Designing a nanobody against recombinase NinB

The target is the recombinase NinB, or possibly one domain of it, and the binder is a 117-residue nanobody.

Target sequence: MAEHLKVKDMIVLKWNLTKDNLANLTTKLRSLDWTKHWRVTVVESKANRSLEQNLRLWELYTSIGNHLGIEKDKIHDLMGYKFLRYQTEIAGMPVELVKSTTKLDTQAMSEYQHQVEIWAQTMGWEWDL

Starting binder sequence: QVQLAESGGGLVQPGGSLRLSCSASGGISGFNYVGWYRQAPGKQRELVASIFDLFGPSTNYADSVKGRFTISRDNVEKRVYLEMNNLKPEDTAVYYCNAMDIRDPYWGQGTQVTVSS

Predicted starting complex, target first:
Amino acid sequence: MAEHLKVKDMIVLKWNLTKDNLANLTTKLRSLDWTKHWRVTVVESKANRSLEQNLRLWELYTSIGNHLGIEKDKIHDLMGYKFLRYQTEIAGMPVELVKSTTKLDTQAMSEYQHQVEIWAQTMGWEWDL
Amino acid sequence: QVQLAESGGGLVQPGGSLRLSCSASGGISGFNYVGWYRQAPGKQRELVASIFDLFGPSTNYADSVKGRFTISRDNVEKRVYLEMNNLKPEDTAVYYCNAMDIRDPYWGQGTQVTVSS
């Protein structure tokens, strides 16, 4: 299974490798543009929990966005601004930044999603059945 | 501290028009989101229209009101309006204003709109 991501570091192919799909991955790799140089990263897929948490997060953003009439990407930005701001320094000057959700561990992600849900309920939102 | 007030509801004949207004005791200019919701008897509250401008201006409308309703903001008077044209009996509901600044959401108490012969 291939998944395309739109990120700054352009990932062309993401593959959940199994014994059953190795040949299919090989076929995909052969179809790359071999005039370019490619880097392949293989990591152990430890738990689907972080993938499931990310899928749940974007389902949550979408659901809230439908309730408010706001696109999910703007909900993502709003929730980060509300709940993931932190203070730091750049060249000796104090600045406020927004923490990336990709840097949250499993515990912090659960707490963040709970904060988002609690806030959304104050806006009259609830999960669809 | 902040209180929202809706006004402009009432009784109108089918095909008529109403203009709802939403204002806040501290002014609307500090609110990044304003949404109009409605709830008919026995139904769940539903979004009618919204303005969100924190990351660039955007508006949204429920499909059932597109082309008939217009949400707008007046920064001089610090109000948000819902202009409702070509009203239908199914538009009968209590209409609520919902607003959010960065920190907190606020709800109004609602204004009744009744569309009936």
């Amino acid at each position: 299974m291939a998944e395309h991501l739109k990120v700054k570091d352009m990932i062309v192919l993401k593959w959940n490798l199994t014994k059953d799909n190795l040949a299919n991955l090989t076929t995909k790799l052969r179809s790359l543009d071999w005039t370019k140089h490619w880097r392949v990263t293989v990591v152990e897929s430890k738990a689907n929990r972080s993938l499931e948490q990310n899928l749940r997060l974007w389902e949550l953003y979408t659901s809230i966005g439908n309730h408010l009439g706001i696109e999910k990407d703007k909900i993502h930005d709003l929730m980060g601004y509300k709940f993931l701001r932190y203070q730091t320094e750049i060249a000796g000057m104090p600045v406020e930044l927004v923490k990336s959700t990709t840097k949250l561990d499993t515990q912090a992600m659960s707490e963040y999603q709970h904060q988002v849900e609690i806030w959304a309920q104050t806006m009259g939102w609830e999960w669809d059945l | 501290q902040v209180q929202l007030a809706e006004s402009g509801g009432g009784l109108v004949q089918p095909g008529g028009s109403l203009r709802l207004s939403c204002s806040a005791s501290g002014g609307i200019s500090g609110f990044n989101y304003v949404g109009w919701y409605r709830q008919a008897p026995g139904k769940q509250r539903e979004l009618v229209a919204s303005i969100f401008d924190l990351f660039g201006p955007s508006t949204n409308y429920a499909d059932s009101v597109k082309g008939r309703f217009t949400i707008s903001r007046d920064n001089v008077e610090k109000r948000v309006y819902l202009e409702m044209n070509n009203l239908k009996p199914e538009d009968t509901a209590v209409y609520y204003c919902n607003a959010m600044d960065i920190r907190d959401p606020y709800w109004g108490q609602g204004t009744q709109v009744t569309v009936s012969s």

Both chains are numbered sequentially, not by an antibody scheme. The site on the target is mostly helical. It includes hydrophobic Leu68, Ile70, Leu78, Tyr81, Trp119 and Met123, polar His67 and Thr122, and charged Lys74, Asp77 and Lys82.

Every structure and binding change here comes from a computer prediction, and none is measured. Each step tests a mutation in the binder against the baseline, the best design so far, which is initially the starting sequence.

Step 1. Y33H in CDR1: good idea or bad idea for binding?

Result: Bad idea; predicted binding drops sharply. The binder's Tyr33 hydrogen-bonds to the backbone of target Leu68 and rests against Leu68, Ile70 and Met123. With histidine, the complex has no reliable modelled arrangement. The smaller, more polar ring probably cannot both reach that backbone and cover the hydrophobic side chains.

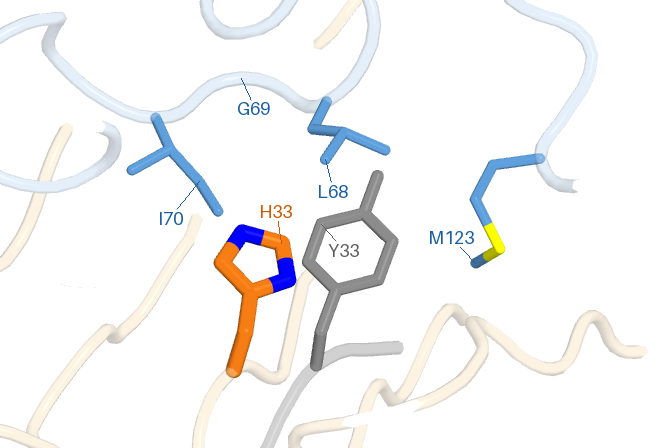
Y33H beside target Leu68, Gly69, Ile70 and Met123, with the old side chain in gray, the new one in orange and target residues in blue. Each close-up shows one of several predicted models, with close polar atoms joined by dashes; some don't hold up in repeat predictions, and the text doesn't count them.

Step 2. Is the binder predicted to bind better with Y33E?

Result: No, far worse. The tyrosine's contacts give way to an uncertain placement of the binder. Glutamate would bring a negative charge among target Leu68, Ile70 and Met123, and shedding water from a charge in such oily surroundings is usually costly.

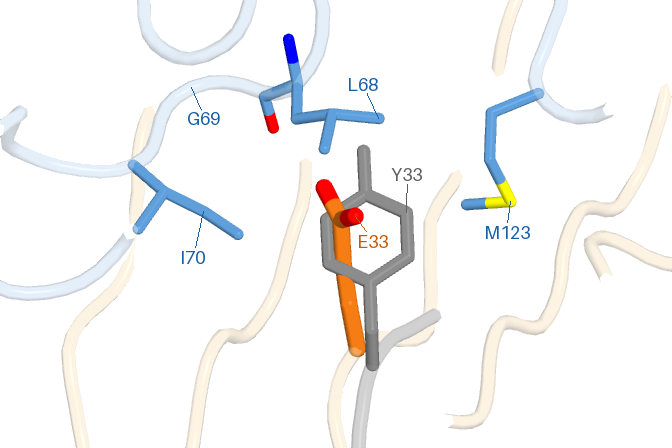
Y33E, laid onto the earlier design's pose, with target Leu68, Gly69, Ile70 and Met123.

Step 3. Suppose M100I is introduced into CDR3. What happens to binding?

Result: It is predicted to weaken greatly. The binder's Met100 lies against target Leu78, Trp119 and Met123, and isoleucine keeps the last two but misses Leu78. Elsewhere, binder Tyr33 loses Met123, Tyr37 stops packing against His67, and Gly56 loses its backbone hydrogen bond to Lys74. Isoleucine is hydrophobic too, but shorter and branched near the backbone, so shape is the likely problem.

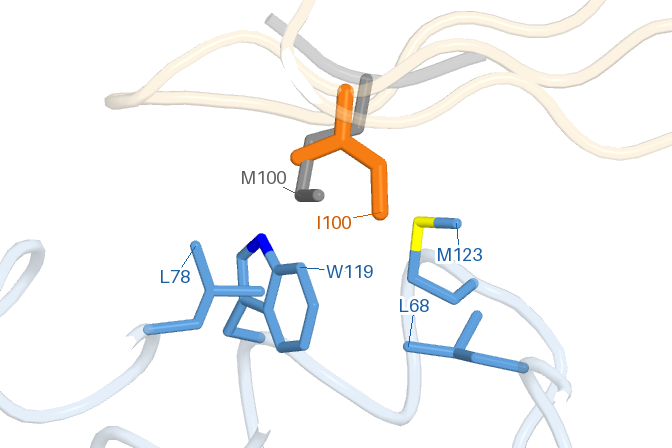
M100I with target Leu68, Leu78, Trp119 and Met123.

Step 4. True or false: relative to the baseline, Y33N is predicted to favor binding.

Result: False; it strongly disfavors binding in the model, and no dependable complex emerges. Asparagine can form hydrogen bonds, but it is probably too short and polar to replace the tyrosine's bond to target Leu68 and the packing around it.

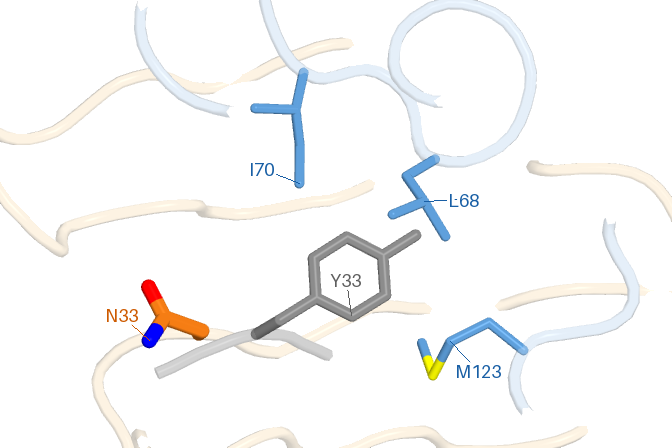
Y33N with target Leu68, Ile70 and Met123.

Step 5. Assume F52W is introduced into CDR2. Is binding predicted to drop?

Result: Yes, and by a lot. Tryptophan touches the same target residues as the binder's Phe52, namely Ile70, Lys74 and Leu78, while the hydrogen bond from binder Gly56 to Lys74 disappears. The larger ring may displace the loop, but the contacts alone do not explain so large a fall.

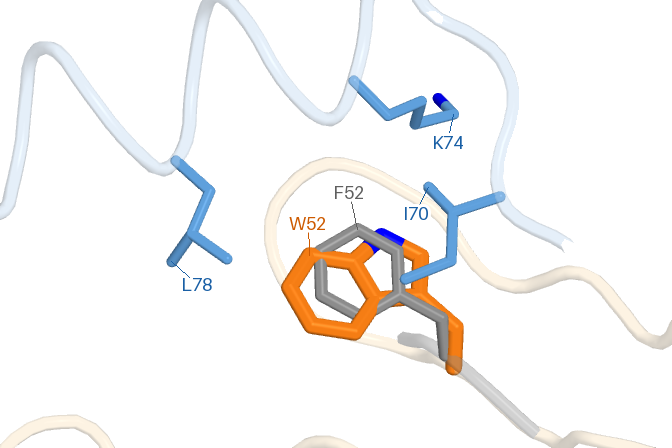
F52W with target Ile70, Lys74 and Leu78.

Step 6. F55W, also in CDR2: good idea or bad idea?

Result: Neither, really. Predicted binding holds steady. Like the binder's Phe55, tryptophan sits against target Asp77 and Leu78, so this position seems to have room for a larger ring. The Gly56 bond to Lys74 goes here too, which suggests that losing it need not be costly.

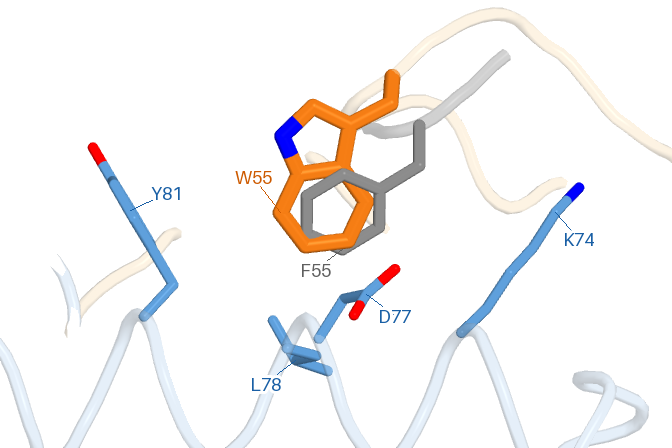
F55W with target Lys74, Asp77, Leu78 and Tyr81.

Step 7. Does the modelled binder hold the target better with F55E?

Result: No, worse. The ring's packing against target Asp77 and Leu78 is gone, and binder Gly56 again loses its bond to Lys74. Glutamate also places its negative charge near that of Asp77. Repulsion and lost hydrophobic cover probably both contribute.

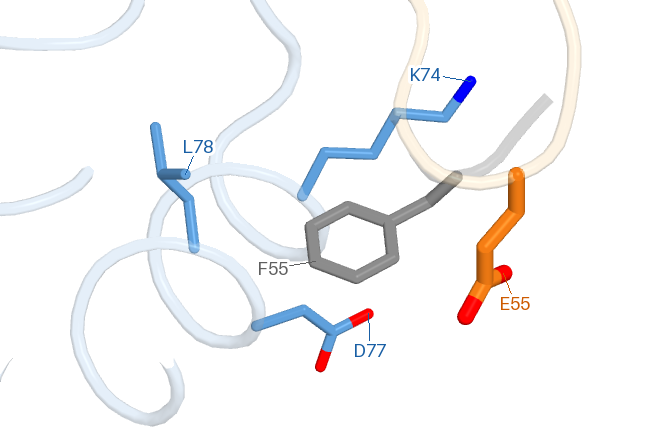
F55E with target Lys74, Asp77 and Leu78.

Step 8. Suppose the binder carries Y33G. What happens to binding?

Result: It is expected to weaken drastically, and the model finds no convincing way to seat the binder. Glycine has no side chain to bond to target Leu68 or fill the space beside Ile70 and Met123. This suggests that the tyrosine actively contributes, since removing it is damaging even when no polar group takes its place.

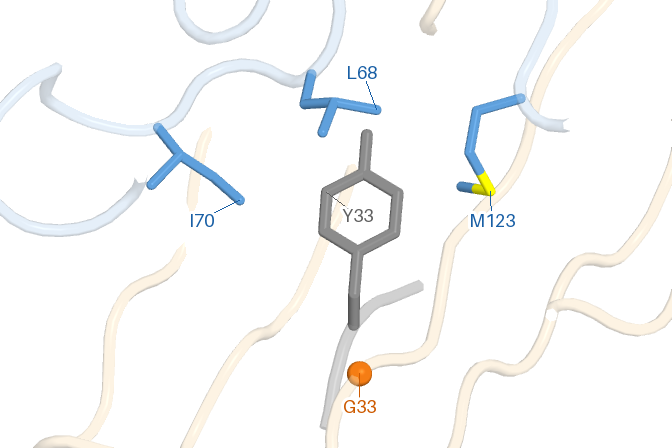
Y33G with target Leu68, Ile70 and Met123.

Step 9. True or false: R103F in CDR3 is predicted to favor binding.

Result: True. The binder's Arg103 offers only a backbone hydrogen bond to target Lys82. Phenylalanine nestles against Leu78, Tyr81 and Lys82, and its backbone bonds to Trp119 instead. A ring plausibly suits this hydrophobic patch, which includes the carbon stretch of the lysine, and it removes a positive charge near Lys82. R103F is carried forward as the new baseline.

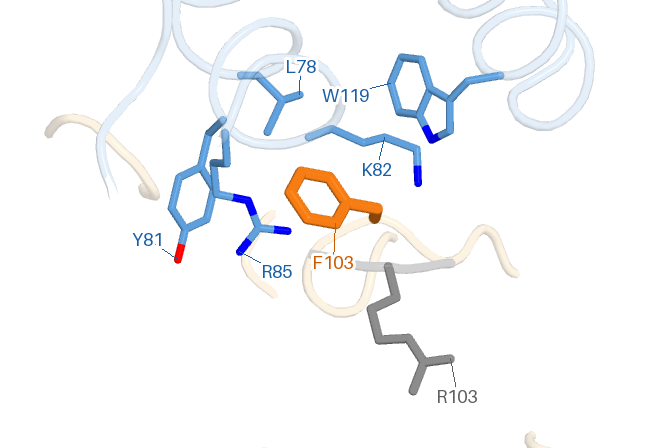
R103F with target Leu78, Tyr81, Lys82, Arg85 and Trp119.

Step 10. Assume M100F is added. Is binding predicted to drop?

Result: No, it is predicted to stay level. Phenylalanine keeps the methionine's contacts with target Leu78, Trp119 and Met123, including the Leu78 contact that isoleucine misses. Binder Asn98 now touches Met123, and Ile102 meets Tyr81 and makes a backbone hydrogen bond to Lys82. However, binder Phe103 loses its packing against Leu78, Tyr81 and Lys82. Gains and losses appear to cancel, and Met100 stays.

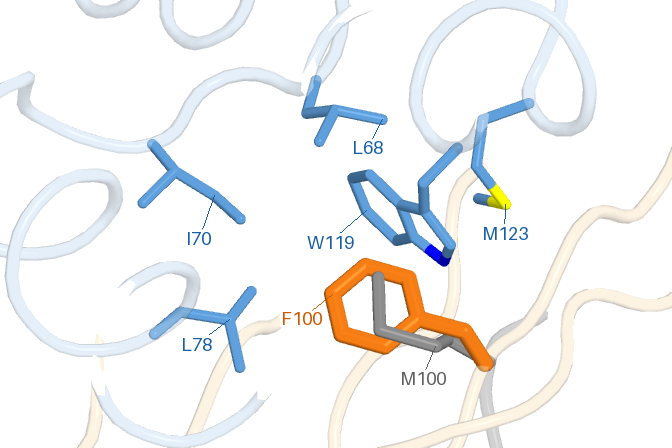
M100F with target Leu68, Ile70, Leu78, Trp119 and Met123.

Step 11. S50Y in CDR2: good idea or bad idea?

Result: Bad idea; computed binding falls steeply. The binder's Ser50 hydrogen-bonds to the backbone of target Leu68, whereas the tyrosine variant has no trustworthy bound structure. Both side chains carry a hydroxyl, but a bulky ring probably cannot fit where serine lies so close to the target's backbone.

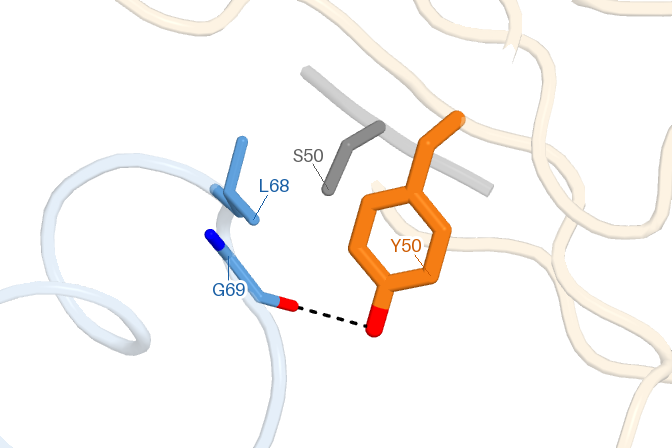
S50Y with target Leu68 and Gly69.

Step 12. Is predicted binding better with P105I in CDR3?

Result: No, worse. The binder's Pro105 rests on target Thr122 and Met123, and isoleucine trades Thr122 for Trp119. Binder Phe103 gains target Arg85 but loses Leu78, while Met100 loses Met123 and Tyr37 no longer packs against His67. Proline's rigid ring may hold the loop in a shape that serves its neighbors.

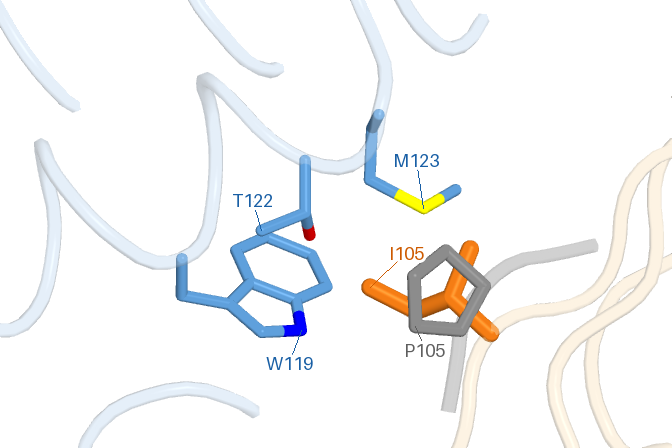
P105I with target Trp119, Thr122 and Met123.

Step 13. Suppose G56D is introduced into CDR2. What happens to binding?

Result: The prediction shows little change at all. Aspartate keeps the glycine's backbone hydrogen bond to target Lys74, as a bond that needs no side chain allows, and binder Ser58 gains a hydrogen bond to the same lysine. Despite the opposite charges, no salt bridge appears. The baseline keeps Gly56.

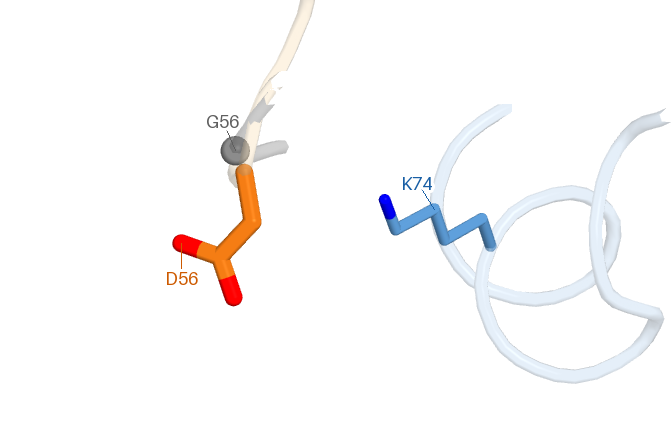
G56D with target Lys74.

Step 14. True or false: Y33D is predicted to favor binding over the baseline.

Result: False; modelled binding is far weaker, with no well-defined complex. Aspartate has glutamate's charge and even less reach, so it is unlikely to reproduce the tyrosine's bond to target Leu68 or its cover of Ile70 and Met123.

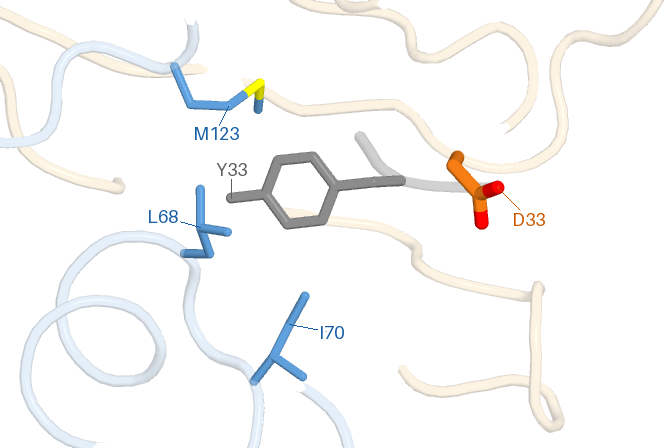
Y33D with target Leu68, Ile70 and Met123.

Step 15. Assume P57T is introduced into CDR2. Is binding predicted to drop?

Result: No, it is predicted to stay about the same. Proline and threonine both only graze target Lys74, so this side chain probably matters little to the interface. Binder Ser58 again bonds to Lys74 without evident benefit, and the mutation is not kept.

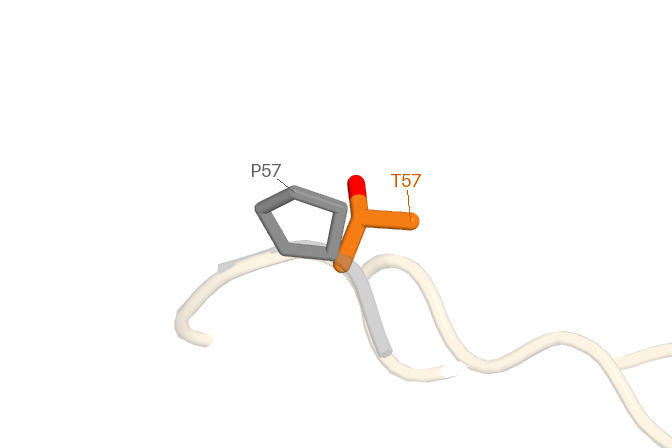
Close-up of P57T, with no target residue near enough to be drawn.

Step 16. Y33L: good idea or bad idea?

Result: Bad idea; predicted binding plunges, and the binder's position becomes uncertain. Leucine matches the oily character of target Leu68, Ile70 and Met123, but it lacks the tyrosine's flat ring and the hydroxyl for bonding to the backbone. Hydrophobicity alone seems insufficient here.

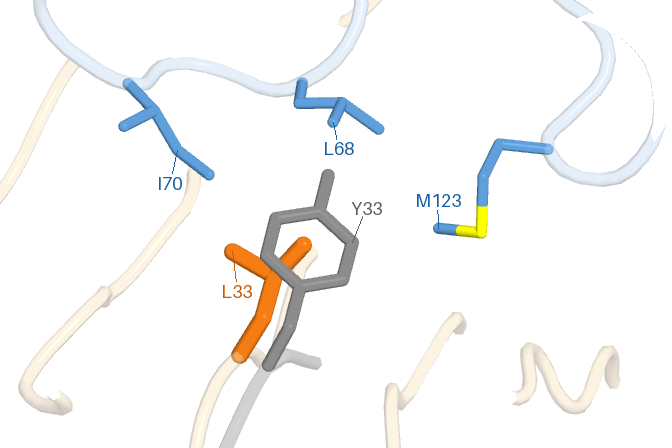
Y33L with target Leu68, Ile70 and Met123.

Step 17. Is the binder expected to bind better with F103L?

Result: No, worse. Leucine keeps the phenylalanine's contacts with target Leu78 and Lys82 and its backbone bond to Trp119, but it no longer touches Tyr81. Binder Phe55 gains contact with Lys74, which does not make up the difference. The aromatic ring's reach to Tyr81 is probably part of its advantage.

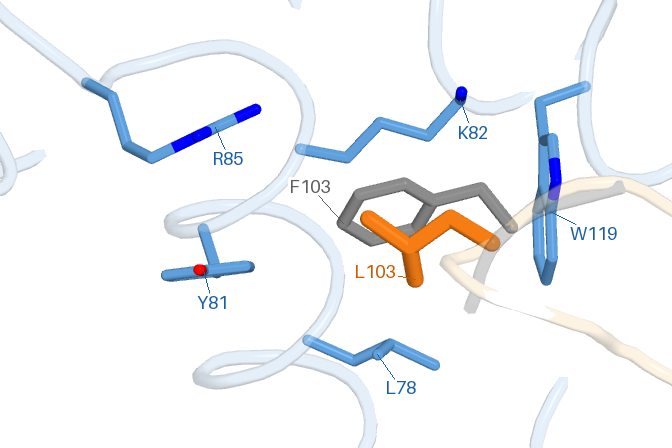
F103L with target Leu78, Tyr81, Lys82, Arg85 and Trp119.

Step 18. Suppose D53K is introduced into CDR2. What happens to binding?

Result: It is predicted to improve. Neither aspartate nor lysine makes lasting contact with the target. Binder Phe55 now packs against target Lys74 and Ser58 hydrogen-bonds to it, while binder Trp107 loses its hydrogen bond to the Thr122 backbone. Each of those gains appears in other steps without an improvement, so the contacts do not settle the cause. Reversing the charge may act indirectly, through loop shape or longer-range electrostatics. D53K joins the baseline.

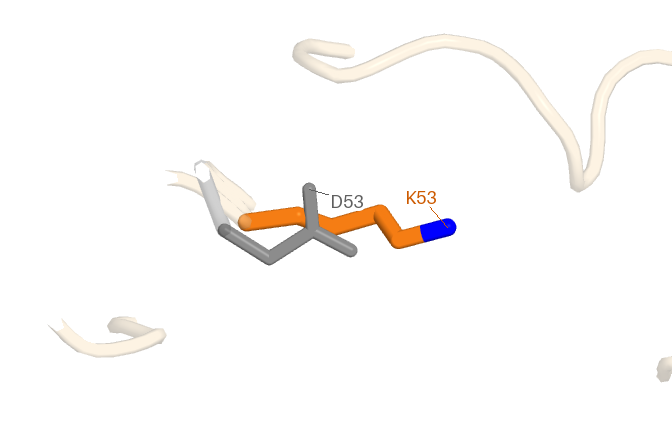
Close-up of D53K, with no target residue near enough to be drawn.

The best design overall carries R103F and D53K. It is predicted to bind better than the starting nanobody, with moderate confidence in the modelled interface.

Final binder sequence: QVQLAESGGGLVQPGGSLRLSCSASGGISGFNYVGWYRQAPGKQRELVASIFKLFGPSTNYADSVKGRFTISRDNVEKRVYLEMNNLKPEDTAVYYCNAMDIFDPYWGQGTQVTVSS

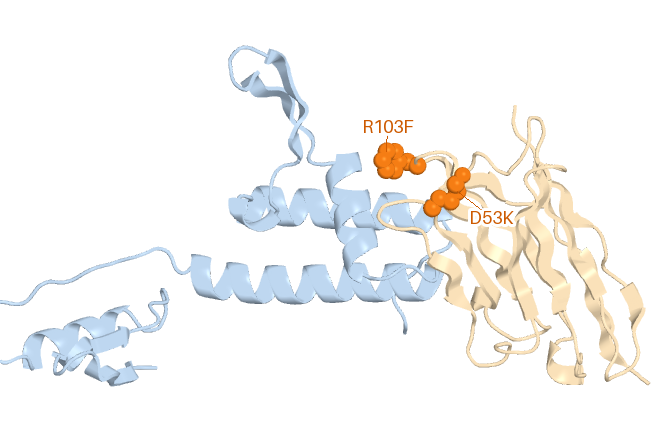
The whole final complex, with the target in pale blue, the binder in pale orange and the side chains that differ from the start as orange spheres.

What does this target want from a binder? The predictions favor hydrophobic side chains of the proper shape, together with hydrogen bonds to the backbone of target Leu68. Binder Tyr33 supplies both, and every replacement tried is strongly disfavored. Ser50 bonds to the same backbone and appears to need to stay small.

Along target Leu78, the predictions favor phenylalanine over tryptophan at binder position 52, either of those rings at 55, and methionine or phenylalanine at 100. At 103 they favor an aromatic ring that reaches target Tyr81, and at 105 a proline against Thr122 and Met123. Positions 56 and 57 tolerate the mutations tried, and lysine is favored over aspartate at 53 for reasons that remain unclear.

The choices to avoid, by these predictions, are replacing Tyr33, adding bulk at 50 or 52, placing isoleucine at 100 or 105, swapping Phe103 for leucine or arginine, and putting a negative charge at 55 beside target Asp77.